# An antibody Fv against a Spirosoma DUF86 protein

The target is a DUF86 domain-containing protein from Spirosoma, or possibly one domain of it.

Target sequence: MPPAPKTNLVYCLRIPEALEKVELYVKGYDDPFAFFNANDQKNFNACLLQLLHIGEQVNRLGERTRQLAPAIPWLDIKGLRNLIAHDYVGVDKFIVFNTIRISLPVFKQQLEQLIRDGLITGAFALTDYNLSKESNFYRHIDFSSIH

Starting heavy and light variable domains: VH: EVQLVESGGGLIQPGGSLRLSCAASGLGFLFYRISWVRQAPGKGLEWVSVIYDSGNIGYADSVKGRFTISRDNSKNTLYLQMNSLRAEDTAVYYCARRGLTRESWGQGTLVTVSS VL: DIQMTQSPSSLSASVGDRVTITCQASQDIYGILNWYQQKPGKAPKLLIYDADILQTGVPSRFSGSGSGTDFTFTISSLQPEDIATYYCQQRLILSSTFGQGTRLEIK

Modelled complex:
Amino acid sequence: MPPAPKTNLVYCLRIPEALEKVELYVKGYDDPFAFFNANDQKNFNACLLQLLHIGEQVNRLGERTRQLAPAIPWLDIKGLRNLIAHDYVGVDKFIVFNTIRISLPVFKQQLEQLIRDGLITGAFALTDYNLSKESNFYRHIDFSSIH
Amino acid sequence: EVQLVESGGGLIQPGGSLRLSCAASGLGFLFYRISWVRQAPGKGLEWVSVIYDSGNIGYADSVKGRFTISRDNSKNTLYLQMNSLRAEDTAVYYCARRGLTRESWGQGTLVTVSS
Amino acid sequence: DIQMTQSPSSLSASVGDRVTITCQASQDIYGILNWYQQKPGKAPKLLIYDADILQTGVPSRFSGSGSGTDFTFTISSLQPEDIATYYCQQRLILSSTFGQGTRLEIK
Repeated sequence: MPPAPKTNLVYCLRIPEALEKVELYVKGYDDPFAFFNANDQKNFNACLLQLLHIGEQVNRLGERTRQLAPAIPWLDIKGLRNLIAHDYVGVDKFIVFNTIRISLPVFKQQLEQLIRDGLITGAFALTDYNLSKESNFYRHIDFSSIH
Repeated sequence: EVQLVESGGGLIQPGGSLRLSCAASGLGFLFYRISWVRQAPGKGLEWVSVIYDSGNIGYADSVKGRFTISRDNSKNTLYLQMNSLRAEDTAVYYCARRGLTRESWGQGTLVTVSS
Repeated sequence: DIQMTQSPSSLSASVGDRVTITCQASQDIYGILNWYQQKPGKAPKLLIYDADILQTGVPSRFSGSGSGTDFTFTISSLQPEDIATYYCQQRLILSSTFGQGTRLEIK
């Protein structure tokens, strides 16, 4: 079976990087209003940008790649780019706060497993994965937790 | 769009128990909350409970300890378990779902608590 | 437990009038206030959320404003189809309270 195109592995790798950033930006905030107002709303706005970016990466994934992990809630995530880009002023802040703190860490684990499974089965080329580890783009992802 | 259908209402005696269901089409697993809101006949709206996709739950003081909200993801269904029912719990019970930018309401189900 | 005091409890106005309904919270609710319209026998319909954000599909004659504890809902030019009961709702992350409602009628 030929490996998935290099662009699908890249799209998959960008998601855990973004999720690590979201985790960093919300870390230590148990009070939603403290989070919303943190650093002149920089933390909240940075999280929205990362969610938009995640939605964009999922929108670019091929169906073959998504079928490697059918339990991931792909439809919920595909909609994020458009919802945030078109309605960002009206985005429900409490839903964002609860989801990024509690629900998204599970999604990160599922995505890391997808990448790992793709490497084991050859859907992703290990040489492409190792080359990605040398990129200056990935500053937060823990590659050792994946492969 | 998300469609919500409540069921499980009926006539029950004080002290009894009843379980309401909210069946959702298109609910999904992330980026939502669902609330129960009730309205006694001829009266205003009263918030009862909320559950987020994260599992965080809130209750109105009037129902704490007697009502339990829960979700069965495999059935796309929310439940409200109502115990130790009182006459003042008589109301139409609505479920309402809020996504990131949109809100949907069900049609309501009537609960009557009387001897 | 946050109390929401809505005024007036009922209101009559003519078509074309500017209508104003107010809502006061017993403590700061950080602008997390919704306005609902409810017609007899129907579920409530969200008009405005977070004090001043108009829900998609809601006519622009509806508006909201306010901060802290004091909030205002306005219909700029009353239409016959606006006959309804209106509710404010404070909506913190795990708690919520509705105002008692304002019944709006056409003279």

The site is mostly helical. It includes the greasy side chains of target F33, L80, F94 and I95, with acidic D76 and a loop bearing D92. All structures and binding changes here are predictions from a computational model, not observations.

Numbering runs sequentially along each chain rather than following an antibody scheme. Binder residues are marked heavy or light, and unmarked residues are the target's. Each mutant is compared with the parent sequence, the best design up to that point.

## Heavy K29, L56 and V101, light Y93

With heavy F to K at position 29, N to L at 56 and T to V at 101, plus light I to Y at 93, is predicted binding tightened or loosened?

Tightened, and this mutant becomes the parent sequence. Light Y93, in CDR-L3, keeps isoleucine's contacts with P32, F94 and F97 and also reaches N98. Heavy V101 adds L83 to its neighbours, heavy K29 preserves the contacts with P73 and D76, and heavy L56 gives up a hydrogen bond to N98. Broader nonpolar packing may help, but no single change can be credited.

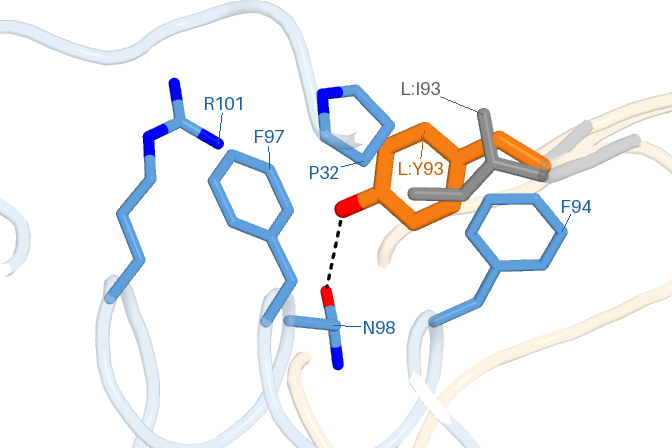
Light I to Y at position 93 beside target P32, F94, F97 and N98, with the old side chain gray, the new one orange and target residues blue. In every panel, a dashed line is a polar contact in that particular model; a bond that most other predictions lack is treated as absent in the text.

## Heavy K33 and light N49

Do heavy R to K at position 33 and light Y to N at 49 make a better or a worse binder?

A better one, the model predicts, and both are carried forward. Heavy K33, in CDR-H1, retains arginine's salt bridge with D92 and its packing against I95. The framework change at light 49 sheds a hydrogen bond and most contact with G90, while light R91 lets go of D92 and F94. These contacts do not explain the gain.

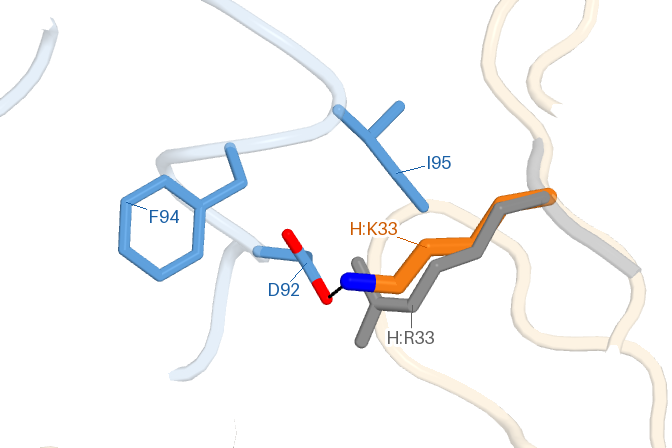
Heavy R to K at position 33, with target D92, F94 and I95.

## Heavy R100

Is the mutant with heavy L to R at position 100 predicted to bind less well than the parent sequence?

Yes, far less well, so leucine stays. In CDR-H3, heavy L100 rests against I95 and forms a backbone-to-backbone hydrogen bond with D92. With arginine, the model cannot place the binder reliably. A long, charged side chain probably suits this greasy spot poorly.

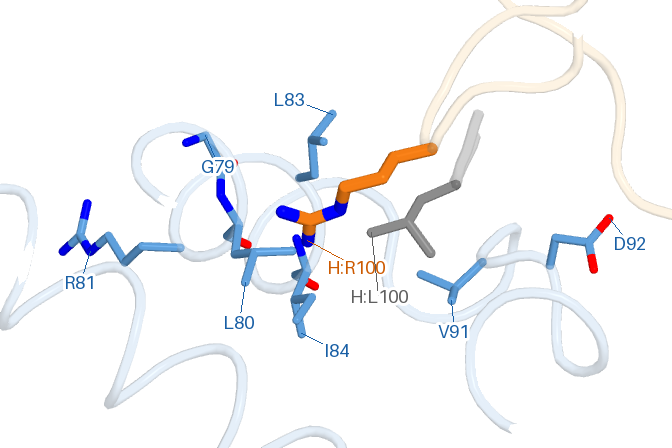
Heavy L to R at position 100, laid onto the earlier design's pose, with target L80, L83, V91 and D92.

## Heavy S28 and E34, light G30 and Y49

Would you expect heavy G to S at position 28 and I to E at 34, with light Y to G at 30 and N to Y at 49, to help engagement?

No, they are predicted to hinder it, and none is kept. Light Y49 packs against G90 and hydrogen-bonds to D92, but glycine at light 30 leaves F33 almost untouched. Heavy 28 still only grazes D76, and heavy 34 makes no lasting target contact. Uncovering F33 or putting charge inside the heavy domain could be the cost.

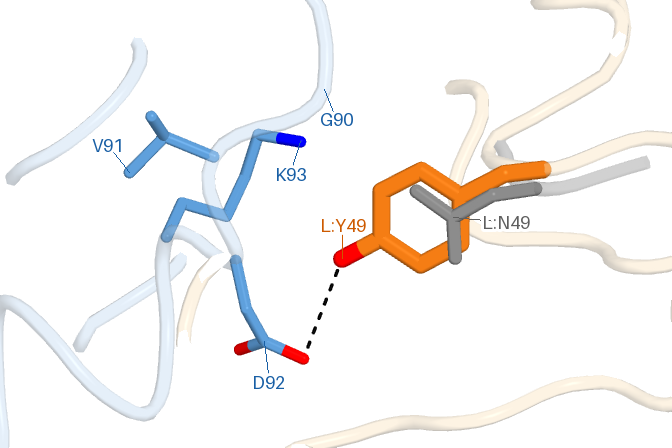
Light N to Y at position 49, with target G90, V91, D92 and K93.

## Heavy Y56

Following heavy L to Y at position 56, how does binding compare with the parent sequence?

It is predicted to be far worse, so leucine remains. Heavy L56, in CDR-H2, only brushes N98 and I102. Tyrosine packs against N98, but heavy S54 loses its hydrogen bond there, and light Y93 loses both F97 and N98. The ring may crowd out its neighbours.

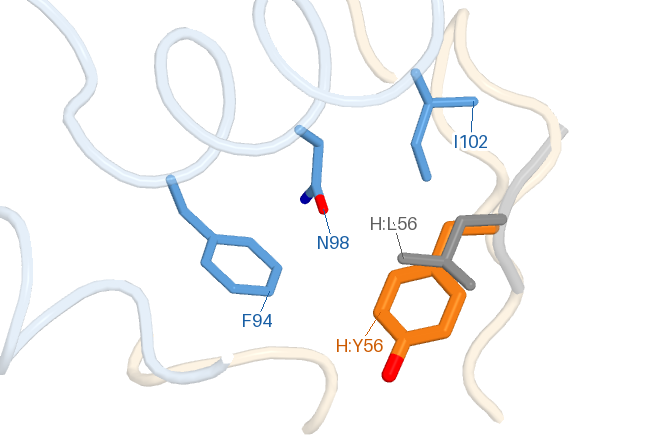
Heavy L to Y at position 56, with target F94, N98 and I102.

## Heavy Y29, R33, R99 and R101

With heavy K to Y at position 29, K to R at 33, G to R at 99 and V to R at 101, is binding tightened or loosened?

Loosened, by the look of the prediction, and the parent sequence stands. Heavy 29 and 33 keep their contacts. The new CDR-H3 arginines hydrogen-bond to the backbone of D76 and L83, while heavy R101 loses V91 and heavy F31 loses I95. The added bonds may not repay the cost of bringing bulky charges against a partly greasy surface.

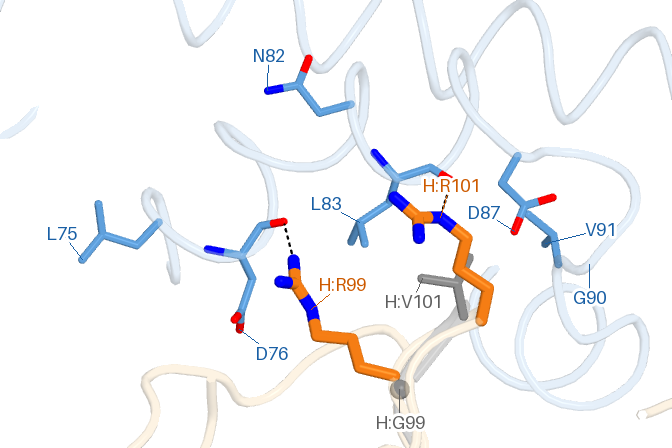
Heavy V to R at position 101 and G to R at 99, with target D76, L83, D87, G90 and V91.

## Light N92

Does light L to N at position 92 make a better or a worse binder?

A better binder, as modelled, and it becomes the parent sequence. This CDR-L3 residue trades contact with F94 for F33. Across the interface, heavy L30 gains a backbone hydrogen bond to D76, and heavy F31 moves from L51 and I95 toward D76 and I77. The small polar side chain may let the whole Fv settle differently.

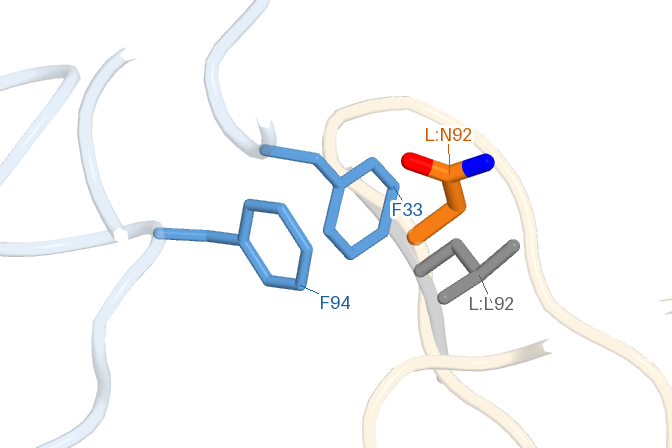
Light L to N at position 92, with target F33 and F94.

## Heavy F100

Does the mutant with heavy L to F at position 100 bind less well than the parent sequence?

No, it is predicted to bind about as well, and leucine is retained. Phenylalanine keeps L83, I95 and the backbone bond to D92, and also reaches L80, V91 and V96. The pocket seems to accept a larger nonpolar group without rewarding it.

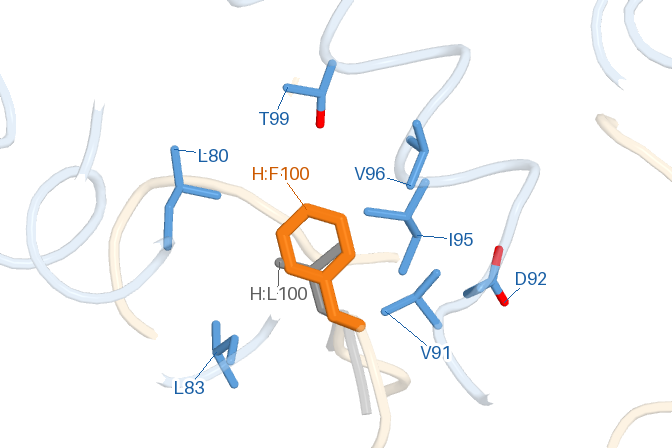
Heavy L to F at position 100, with target L80, L83, V91, D92, I95 and V96.

## Heavy Q100 and light E30

Would you expect heavy L to Q at position 100 and light Y to E at 30 to help engagement?

No, predicted binding falls sharply, and both are dropped. Heavy Q100 holds the backbone bond and L83 but loses I95. Light E30, in CDR-L1, still meets F33 and adds a hydrogen bond to N37, while light D50 loses its salt bridge with K93. Both changes put polar groups against greasy partners, so either could be responsible.

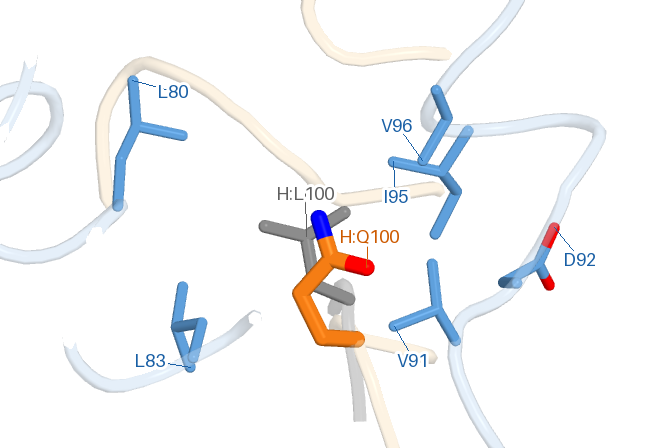
Heavy L to Q at position 100, with target L80, L83, D92 and I95.

## Heavy F100, light F30, L32 and H91

Following heavy L to F at position 100, with light Y to F at 30, I to L at 32 and R to H at 91, how does binding compare?

It is computed to be worse than the parent sequence, which stays. Heavy F100 again spreads into its pocket, and light F30 and L32 keep their aromatic partners. Light H91 exchanges a salt bridge with D92 for packing against F94. Since heavy F100 alone is neutral, suspicion falls on the light changes, perhaps the lost charge.

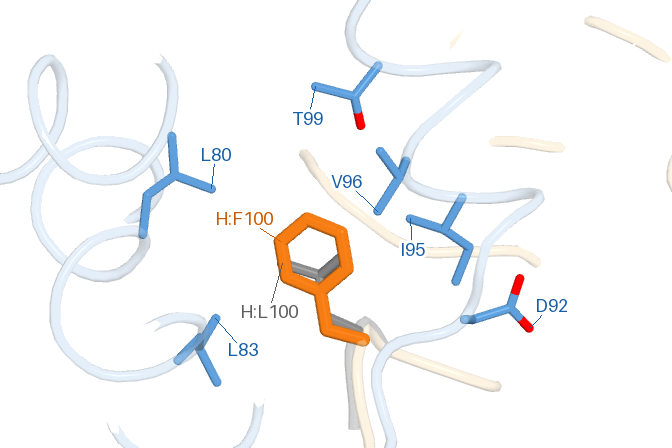
Heavy L to F at position 100, with target L80, L83, I95 and V96.

## Heavy D28, light L29, I30 and R49

With heavy G to D at position 28, plus light I to L at 29, Y to I at 30 and N to R at 49, is binding tightened or loosened?

Greatly loosened, in the model, so none is adopted. Heavy D28 brings a negative charge close to D76, where repulsion is likely. Light L29 loses a faint contact with F33, which light I30 still touches. Light R49 moves a hydrogen bond from the backbone of G90 to that of V89. Their separate effects are unknown.

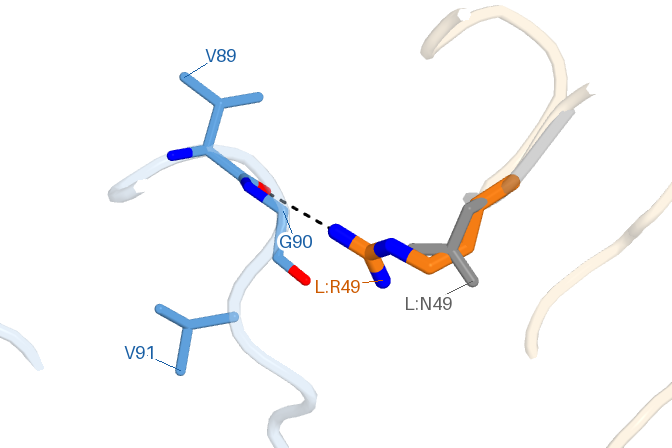
Light N to R at position 49, with target V89, G90 and V91.

## Heavy D100 and light Y49

Do heavy L to D at position 100 and light N to Y at 49 make a better or a worse binder?

A far worse one, by prediction, and both are discarded. The binder shifts on the target. Heavy D100 retains none of leucine's contacts, and light Y49 leaves G90 and merely grazes E63. An acid probably fits badly in a nonpolar pocket beside D92, though it is not tested alone.

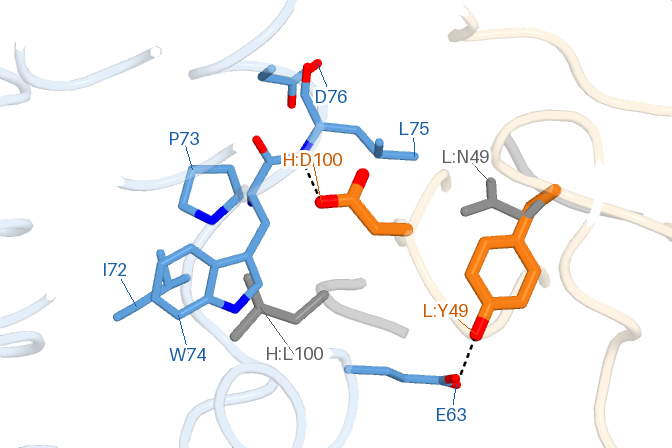
Heavy L to D at position 100 and light N to Y at 49, with the old binder laid onto the new pose near target E63, P73 and D76.

## Light N50 and R92

Does the mutant with light D to N at position 50 and N to R at 92 bind less well than the parent sequence?

Yes, much less well in the prediction, so neither is kept. Neutralising light 50, in CDR-L2, removes its salt bridge with K93. Light R92 stays against F33 and pairs with D31, but heavy F31 slips away from D76 and I77. The new charge pair apparently cannot offset what is lost.

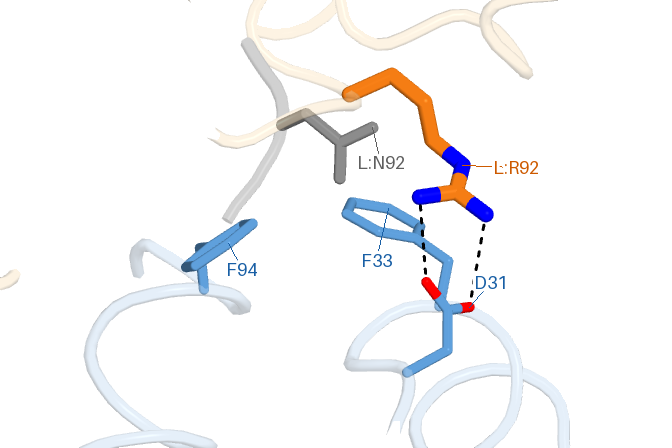
Light N to R at position 92, with target D31, F33 and F94.

## Heavy Q52 and light L53

Would you expect heavy Y to Q at position 52 and light I to L at 53 to help engagement?

No, they are predicted to hinder it severely, and the parent sequence holds. Heavy Y52, in CDR-H2, lies against F94, I95 and N98. Glutamine hydrogen-bonds to N98 but abandons the other two, and heavy K33 loses its bridge to D92. Light 53 touches V89 either way, making the missing ring the likelier cause.

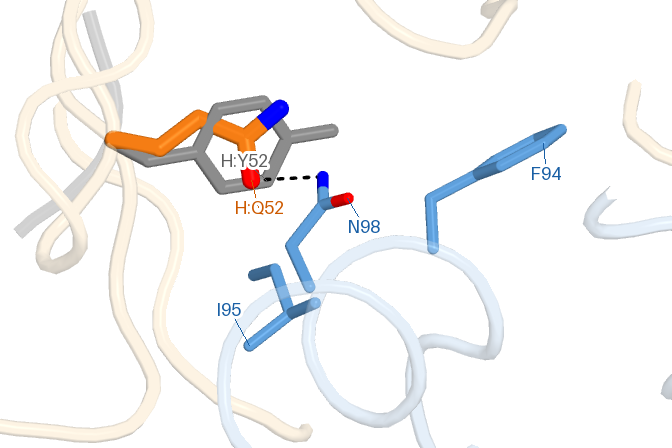
Heavy Y to Q at position 52, with target F94, I95 and N98.

## Heavy Y31

Following heavy F to Y at position 31, how does binding compare with the parent sequence?

It is predicted to be worse, so phenylalanine stays. The CDR-H1 ring keeps D76, L80 and T99 but loses I77, and heavy D53 loses its hydrogen bond to S103. The added hydroxyl may be awkward in this largely nonpolar groove.

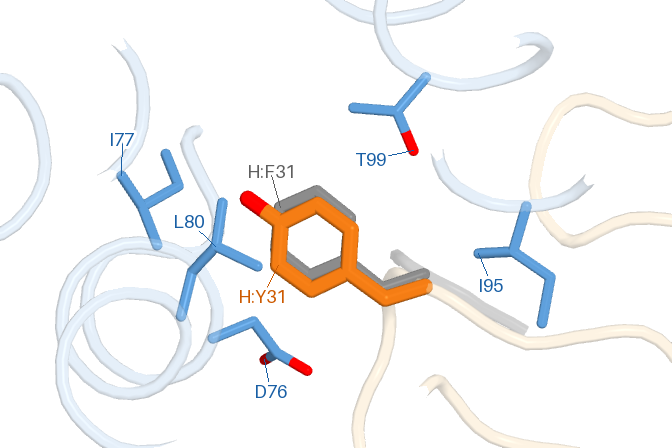
Heavy F to Y at position 31, with target D76, I77, L80 and T99.

## What this target wants from a binder

The best design carries heavy K29, K33, L56 and V101 with light N49, N92 and Y93. It is predicted to bind far better than the start, with a confidently modelled interface.

Final sequences: VH: EVQLVESGGGLIQPGGSLRLSCAASGLGKLFYKISWVRQAPGKGLEWVSVIYDSGLIGYADSVKGRFTISRDNSKNTLYLQMNSLRAEDTAVYYCARRGLVRESWGQGTLVTVSS VL: DIQMTQSPSSLSASVGDRVTITCQASQDIYGILNWYQQKPGKAPKLLINDADILQTGVPSRFSGSGSGTDFTFTISSLQPEDIATYYCQQRNYLSSTFGQGTRLEIK

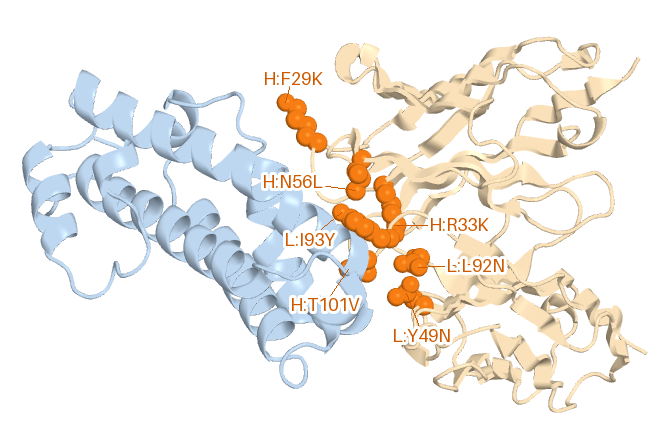
The whole final complex, with the target pale blue, the binder pale orange and side chains that differ from the start as orange spheres.

The predictions favor a nonpolar centre: leucine or phenylalanine at heavy 100 against L83 and I95, and phenylalanine at heavy 31 against I77 and L80. At light 92 they prefer asparagine to leucine. Less certainly, because these were changed in groups, they favor tyrosine at heavy 52 and light 93 around F94, and at light 30 against F33.

The favored design also matches the target's charges, with heavy K33, heavy R98 and light R91 around D92, and light D50 opposite K93. The models argue against polar or charged residues at heavy 100, tyrosine at heavy 31 or 56 and, more tentatively, an acid beside D76. Extra contacts alone do not ensure better predicted binding.